Engineer: The target is the HlyB-like 4HB MCP domain-containing chemotaxis receptor from Halobacillus, possibly just one domain of it. The site is a mostly helical surface, and the binder is a 65-residue minibinder.

Target sequence: MTKRSMNLYKIFTGTFLITTIIFASLWIEGNSGDTIDTYTVDAASSVVKELPYRLEDVRISFDSFHKEDASAKEHKYAETLLARSLQQLTGNQRLLNAAERSNQLEKPWFQDYFNELFTLRSIMTAHSFEKEQSDQAEAIASQLTQLQADVQYIVDKESFTVTDKEKMNALTETIRTFNEQFLS

Starting binder: DKKIEFLLKLNKVFFNAMLLIGDDDDFYEAEGIYNNALSDVAHSDDFERIFAEFVAKVEEVLARQ

This is the structural model for those sequences.
Amino acid sequence: MTKRSMNLYKIFTGTFLITTIIFASLWIEGNSGDTIDTYTVDAASSVVKELPYRLEDVRISFDSFHKEDASAKEHKYAETLLARSLQQLTGNQRLLNAAERSNQLEKPWFQDYFNELFTLRSIMTAHSFEKEQSDQAEAIASQLTQLQADVQYIVDKESFTVTDKEKMNALTETIRTFNEQFLS
Amino acid sequence: DKKIEFLLKLNKVFFNAMLLIGDDDDFYEAEGIYNNALSDVAHSDDFERIFAEFVAKVEEVLARQ
Repeated sequence: MTKRSMNLYKIFTGTFLITTIIFASLWIEGNSGDTIDTYTVDAASSVVKELPYRLEDVRISFDSFHKEDASAKEHKYAETLLARSLQQLTGNQRLLNAAERSNQLEKPWFQDYFNELFTLRSIMTAHSFEKEQSDQAEAIASQLTQLQADVQYIVDKESFTVTDKEKMNALTETIRTFNEQFLS
Repeated sequence: DKKIEFLLKLNKVFFNAMLLIGDDDDFYEAEGIYNNALSDVAHSDDFERIFAEFVAKVEEVLARQ
């Protein structure tokens, strides 16, 4: 315990010192405001660039859940994976809220973007626990594939950043177009 | 269709509540409350009870802010 605790203390102390030096450096440069916004923007942009992978996980889990010849055990496992993938799809809200608040610029793209992500989660939830076998499942899986590809195209552009209103609006509209196909 | 409409109401309440929560532990608690409500909707059609319980729990978190 003592040697292990001392090693963890040294790691925390070193991490705290490095963080303090970084913060002091950003404070000195922060009179311009650009350095903090850049770090926050890069972190938020990285999170949004993972969206195609989150959508792929949802699609794979959804396909497994609706597999016609799945055993009861396979179906239950797929149900669990799908619920987890949908939770992960929306699980970055806290980071993006913090990024939005720290940017000093209130940008409605953030709220519109999350509104569409949570709408997508609601659609998938409604179709994930119903007993019916339907052409809706096949149509949803097909449109998720198209959605993933369209999202990938937007976020793969070398200049993608969450402060680019045109690209974030395109991303949000792409998700909205999917959602509108499956809302009543 | 009622399930989707109900989930959208949950989303509106949850999204507005999260804007008011600054504490990390309270944020995770509210997120857990939302995830539990989604699980309840998946296994029950008693939407009014689920919504009332969800709102009550979220309001308890908000009262601590």

Analyst: All structures and effects here come from a prediction model, so real binding may differ.

Engineer: What does L7T do in the binder's first helix?

Analyst: L7 rests against target S122 and T125. The swap is expected to reduce affinity sharply, and the mutant has no reliable bound pose. Threonine is shorter, more polar and less suited to a helix, any of which could matter.

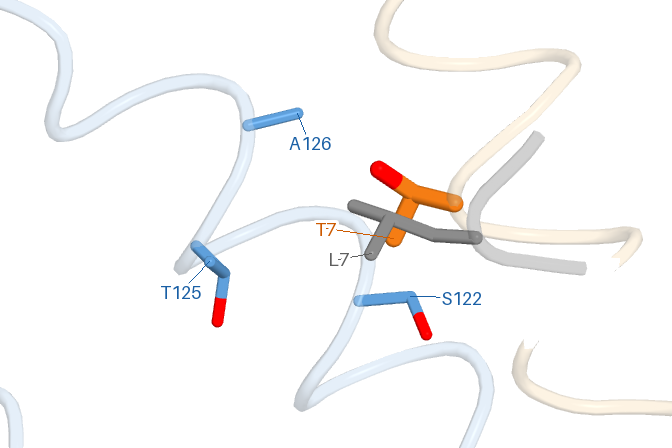
L7T beside target S122, T125 and A126, with the old side chain gray, the new one orange and target residues blue. In every panel, a dashed line is a polar contact in that particular model; the discussion ignores those that don't recur across predictions.

Engineer: And L7P, replacing the same contacts?

Analyst: Here too a large reduction in affinity is expected, with no dependable placement. Proline lacks a backbone amide hydrogen and probably disrupts the helix.

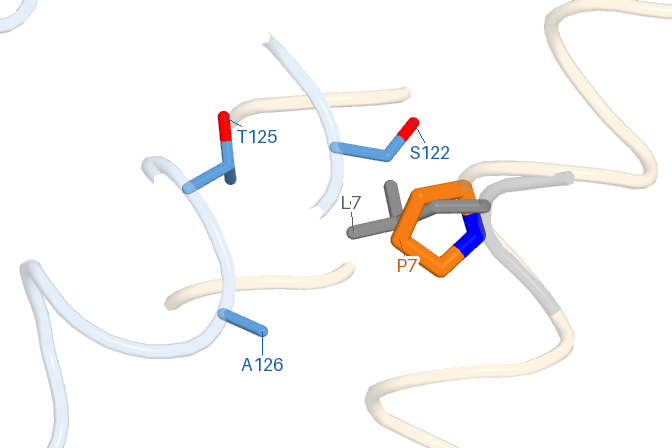
L7P overlaid on the earlier pose, near target S122, T125 and A126.

Engineer: Binder I4 touches target A126. What about I4L?

Analyst: That is expected to enhance affinity, and it becomes the running best. L4 keeps A126 and reaches target I123 and L183, although binder L8 loses target T119. Leucine branches farther from the backbone, which may fit this nonpolar patch better.

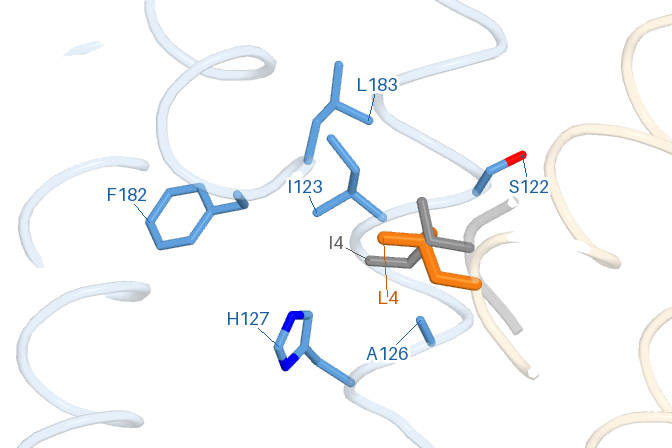
I4L among target I123, A126, F182 and L183.

Engineer: With I4L carried forward, binder L7 lies against target T125 and A126. How does L7N fare?

Analyst: It is expected to reduce affinity greatly. No trustworthy pose emerges, but a small polar amide is plausibly a poor substitute for leucine's hydrophobic packing.

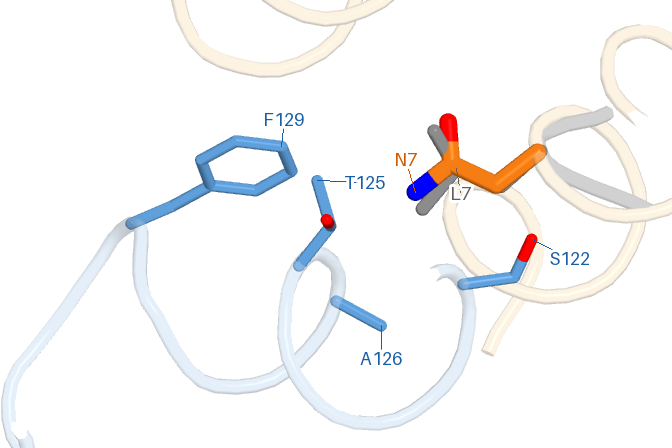
L7N overlaid on the earlier pose, near target S122, T125, A126 and F129.

Engineer: What about N11I, where the binder's asparagine meets target F118?

Analyst: A steep reduction in affinity is expected, and the binder cannot be placed with confidence. A greasy residue might seem suited to an aromatic neighbour, but isoleucine may have the wrong shape or remove a useful polar group.

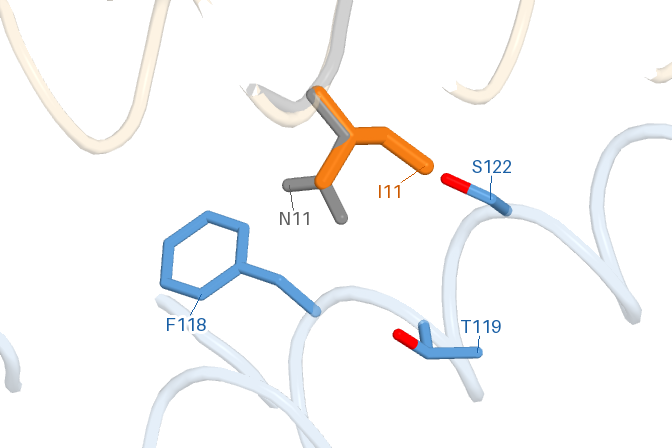
N11I overlaid on the earlier pose, near target F118, T119 and S122.

Engineer: Suppose L7K replaces the leucine against target T125 and A126.

Analyst: This mutant is expected to reduce affinity severely, and its pose is uncertain. Lysine has a long carbon chain, but its charged tip may be costly to bury there.

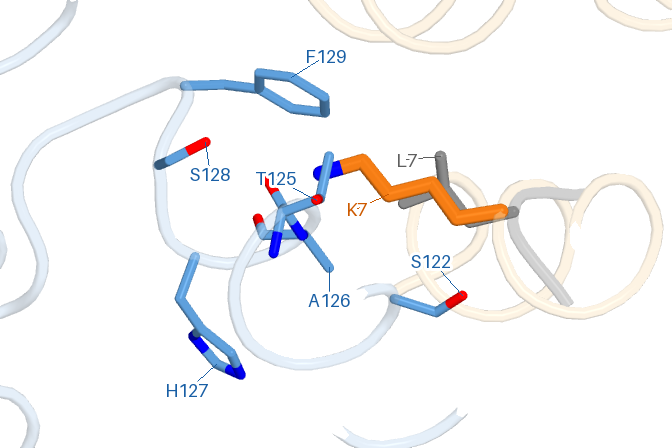
L7K overlaid on the earlier pose, near target S122, T125, A126 and F129.

Engineer: In the binder's second helix, V41 has no consistent target contact. What does V41Y do?

Analyst: It is expected to reduce affinity. The tyrosine only grazes target F129, while binder L8 gains target T119 and binder F15 gains target Q93 and Q111. Those added contacts do not explain the decline.

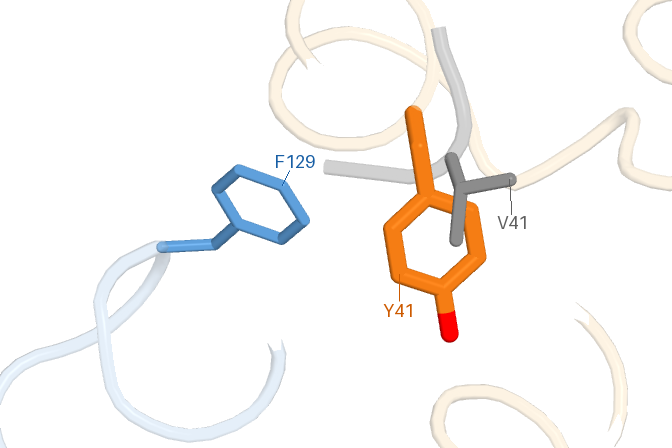
V41Y beside target F129.

Engineer: Binder D24 forms a salt bridge with target R94. What happens with D24Y?

Analyst: Reduced affinity is expected. Y24 lies against target F23 and R94 without the charge pairing. The backbone of binder G22 loses its hydrogen bond to R94, while that of binder I21 gains one to target R101. The bulky ring may shift how this end of the binder sits.

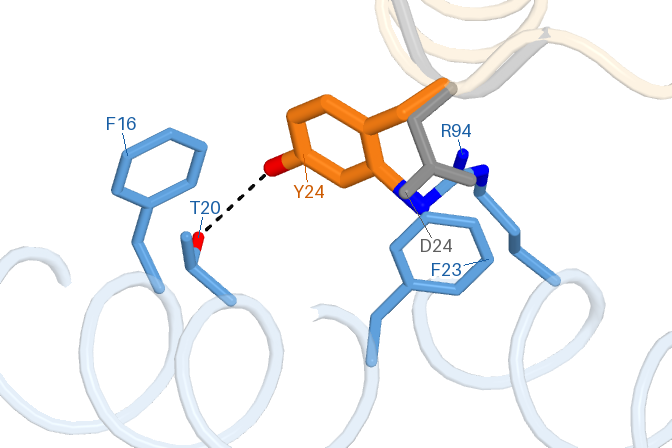
D24Y near target F23 and R94, with the old binder overlaid on the new pose.

Engineer: And K3Y? Binder K3 has no regular partner on the target.

Analyst: The swap is expected to reduce affinity heavily, leaving no credible pose. The contacts offer no explanation, so a residue that looks idle is not necessarily free to change.

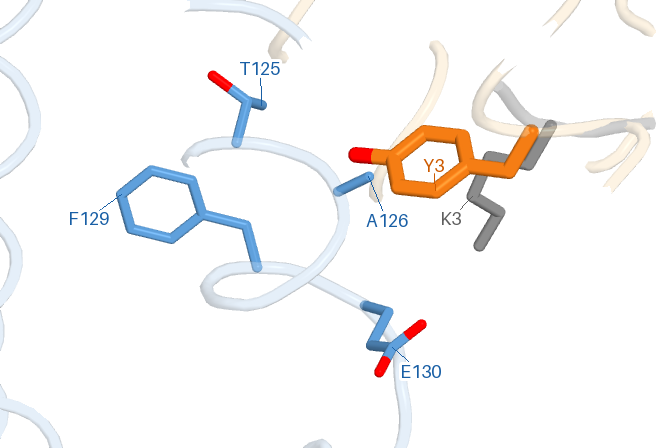
K3Y near target T125, A126, F129 and E130.

Engineer: How about L7F, at the leucine touching target T125 and A126?

Analyst: It is expected to reduce affinity, though less drastically than the other swaps there. F7 contacts target S122, T125, A126 and F129, with a backbone hydrogen bond to S122. Binder L8 gains S122 and binder F15 gains target Q93, but binder N35 loses its hydrogen bond to target R121. The ring probably preserves hydrophobic packing while its bulk disturbs the fit elsewhere.

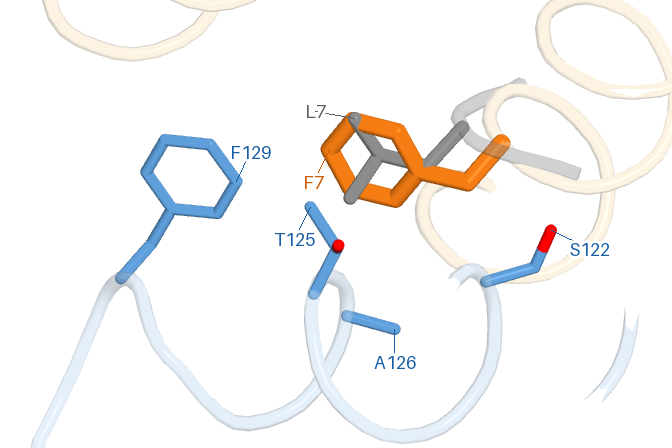
L7F near target S122, T125, A126 and F129, with the old binder overlaid on the new pose.

Engineer: What if D24H replaces the aspartate paired with target R94?

Analyst: Affinity is expected to stay about level, and the running best stands. H24 merely brushes R94, and binder G22 again loses its bond to it, while binder K3 and L8 pick up target A126 and T119, respectively. Those gains may compensate. The salt bridge seems dispensable, so its loss alone probably does not explain D24Y.

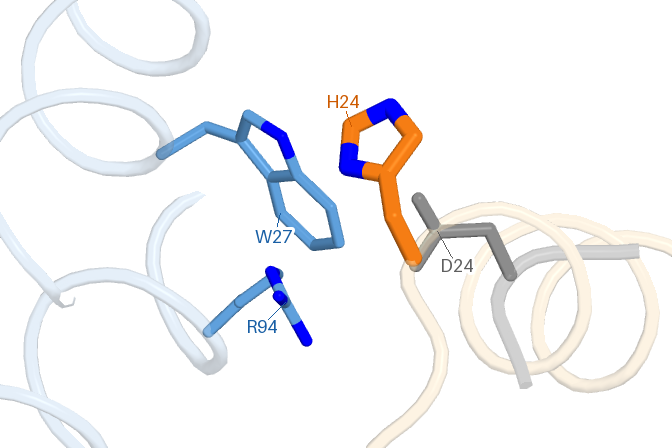
D24H near target W27 and R94.

Engineer: What does N11Y do at the binder's contact with target F118?

Analyst: Tyrosine is expected to reduce affinity. It keeps F118 and adds target N115, while binder L8 gains target S122 and binder F15 gains target Q111. Taken with N11I, this suggests that a compact polar side chain fits better than extra hydrophobic surface.

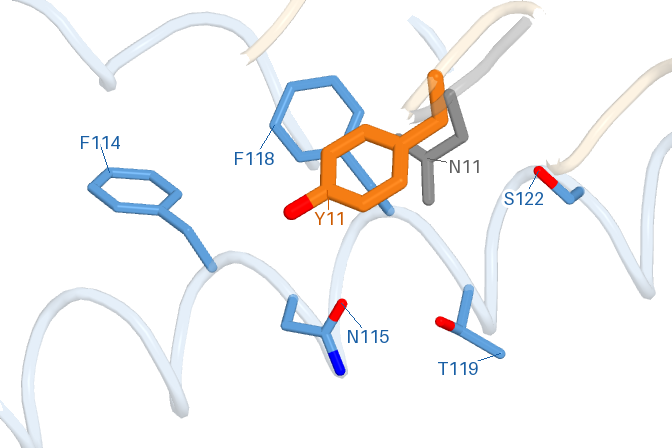
N11Y among target F114, N115, F118 and S122.

Engineer: At the binder's N-terminus, D1 makes no lasting target contact. What about D1S?

Analyst: That is expected to enhance affinity greatly, and it joins I4L in the running best. S1 hydrogen-bonds to target E130, binder K3 settles against E130 too, and binder L8 regains target T119. Replacing an acid with a neutral hydroxyl likely removes repulsion from that glutamate while supplying a bonding partner.

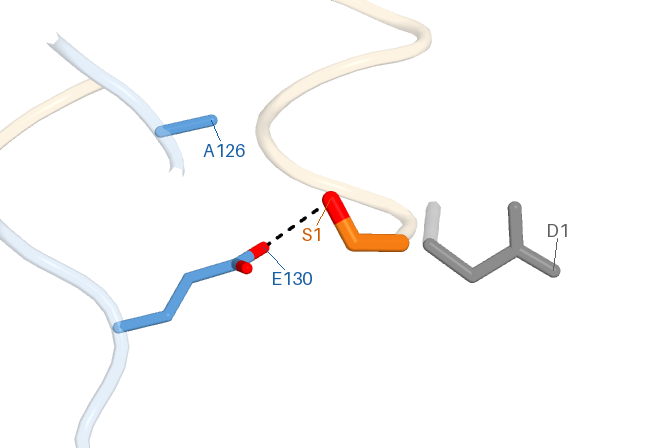
D1S near target A126 and E130.

Engineer: Binder N11 now touches target F118 and hydrogen-bonds to its backbone and to target S122. How does N11I fare in this background?

Analyst: Once more it is expected to reduce affinity sharply, with no reliable pose. Isoleucine's side chain can make neither hydrogen bond, which supports the idea that the amide matters.

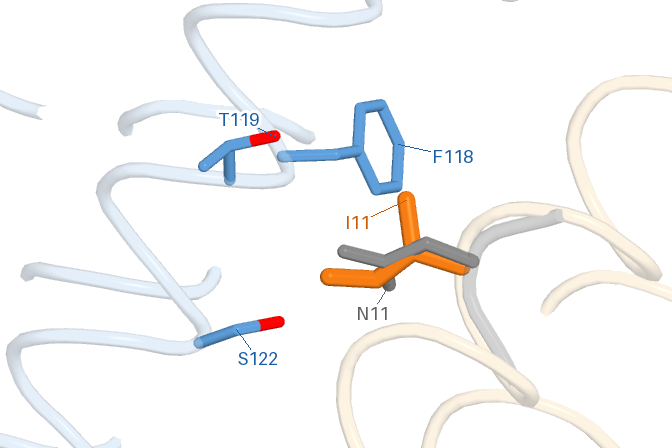
N11I overlaid on the earlier pose, beside target F118, T119 and S122.

Engineer: In the binder's loop, the I21 backbone hydrogen-bonds to target R101. What does I21L change?

Analyst: Expected affinity is essentially unchanged, and the swap is not kept. L21 has no persistent target contact, suggesting that this bond contributes little.

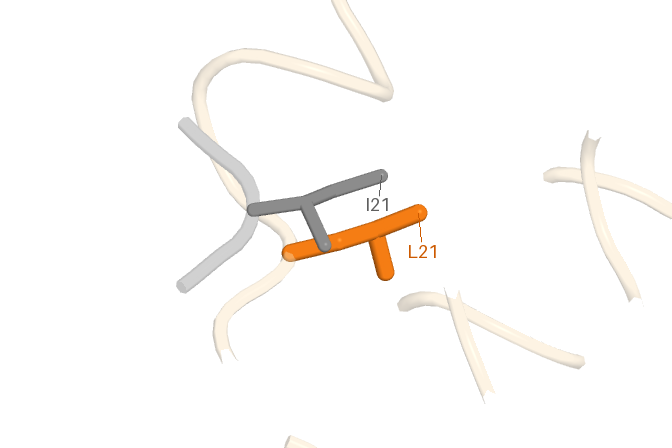
I21L, with no target residue close enough to be drawn.

Engineer: Binder F15 sits against target Q111, F114 and N115. What about F15L?

Analyst: Enhanced affinity is expected, making this the running best. L15 keeps F114 and N115 and trades Q111 for target F118. Binder K3 gains target A126 and a backbone hydrogen bond to target E130, and binder Y34 gains target R121, while binder L7 loses A126. The smaller side chain may let the helix seat more comfortably.

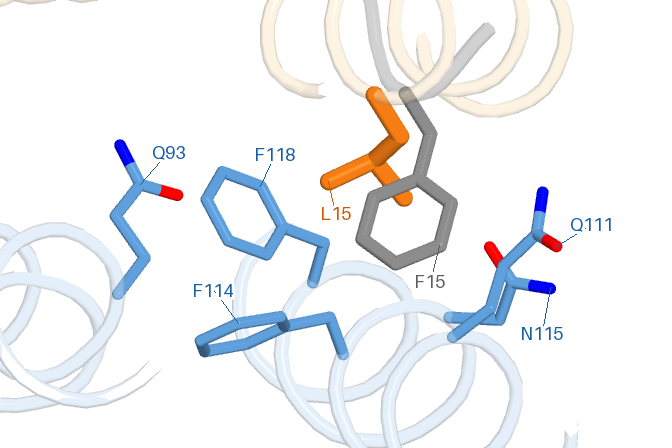
F15L among target Q111, F114, N115 and F118.

Engineer: Which design comes out best overall?

Analyst: The one carrying D1S, I4L and F15L, which together are expected to enhance affinity greatly over the start. Its interface is predicted with confidence.

Final binder: SKKLEFLLKLNKVFLNAMLLIGDDDDFYEAEGIYNNALSDVAHSDDFERIFAEFVAKVEEVLARQ

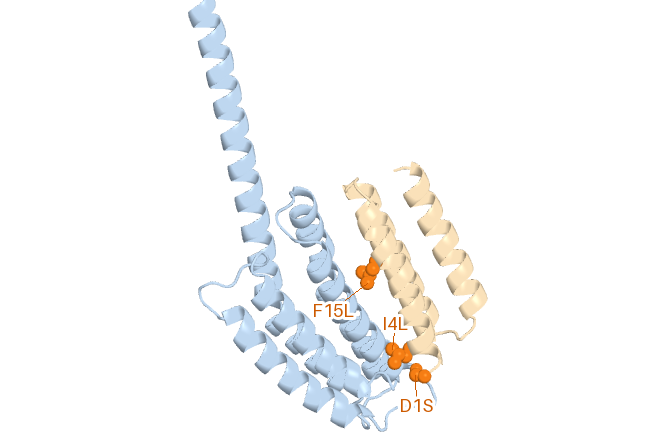
The whole final complex, with the target pale blue, the binder pale orange and the side chains changed by D1S, I4L and F15L as orange spheres.

Engineer: So what does this target want from a binder?

Analyst: The predictions favor a first helix that lays leucines along the target: binder L4 at target I123, A126 and L183, binder L7 at target S122 and T125, and binder L15 at target F114 and F118. They also favor two small polar residues, binder N11 bonding to target S122 and the F118 backbone, and binder S1 facing target E130.

The binder's second helix adds Y34, N35 and L38 around target R121, and F27 at target Q93 and R94, though no swap tests these. Binder position 24 accepts aspartate or histidine, and position 21 isoleucine or leucine.

On the binder, the predictions argue against an acid at position 1, polar residues, proline or phenylalanine at 7, isoleucine at 11, and tyrosine at 3, 11, 24 or 41. Larger rings often add contacts here while lowering predicted affinity, so fit appears to count for more than bulk.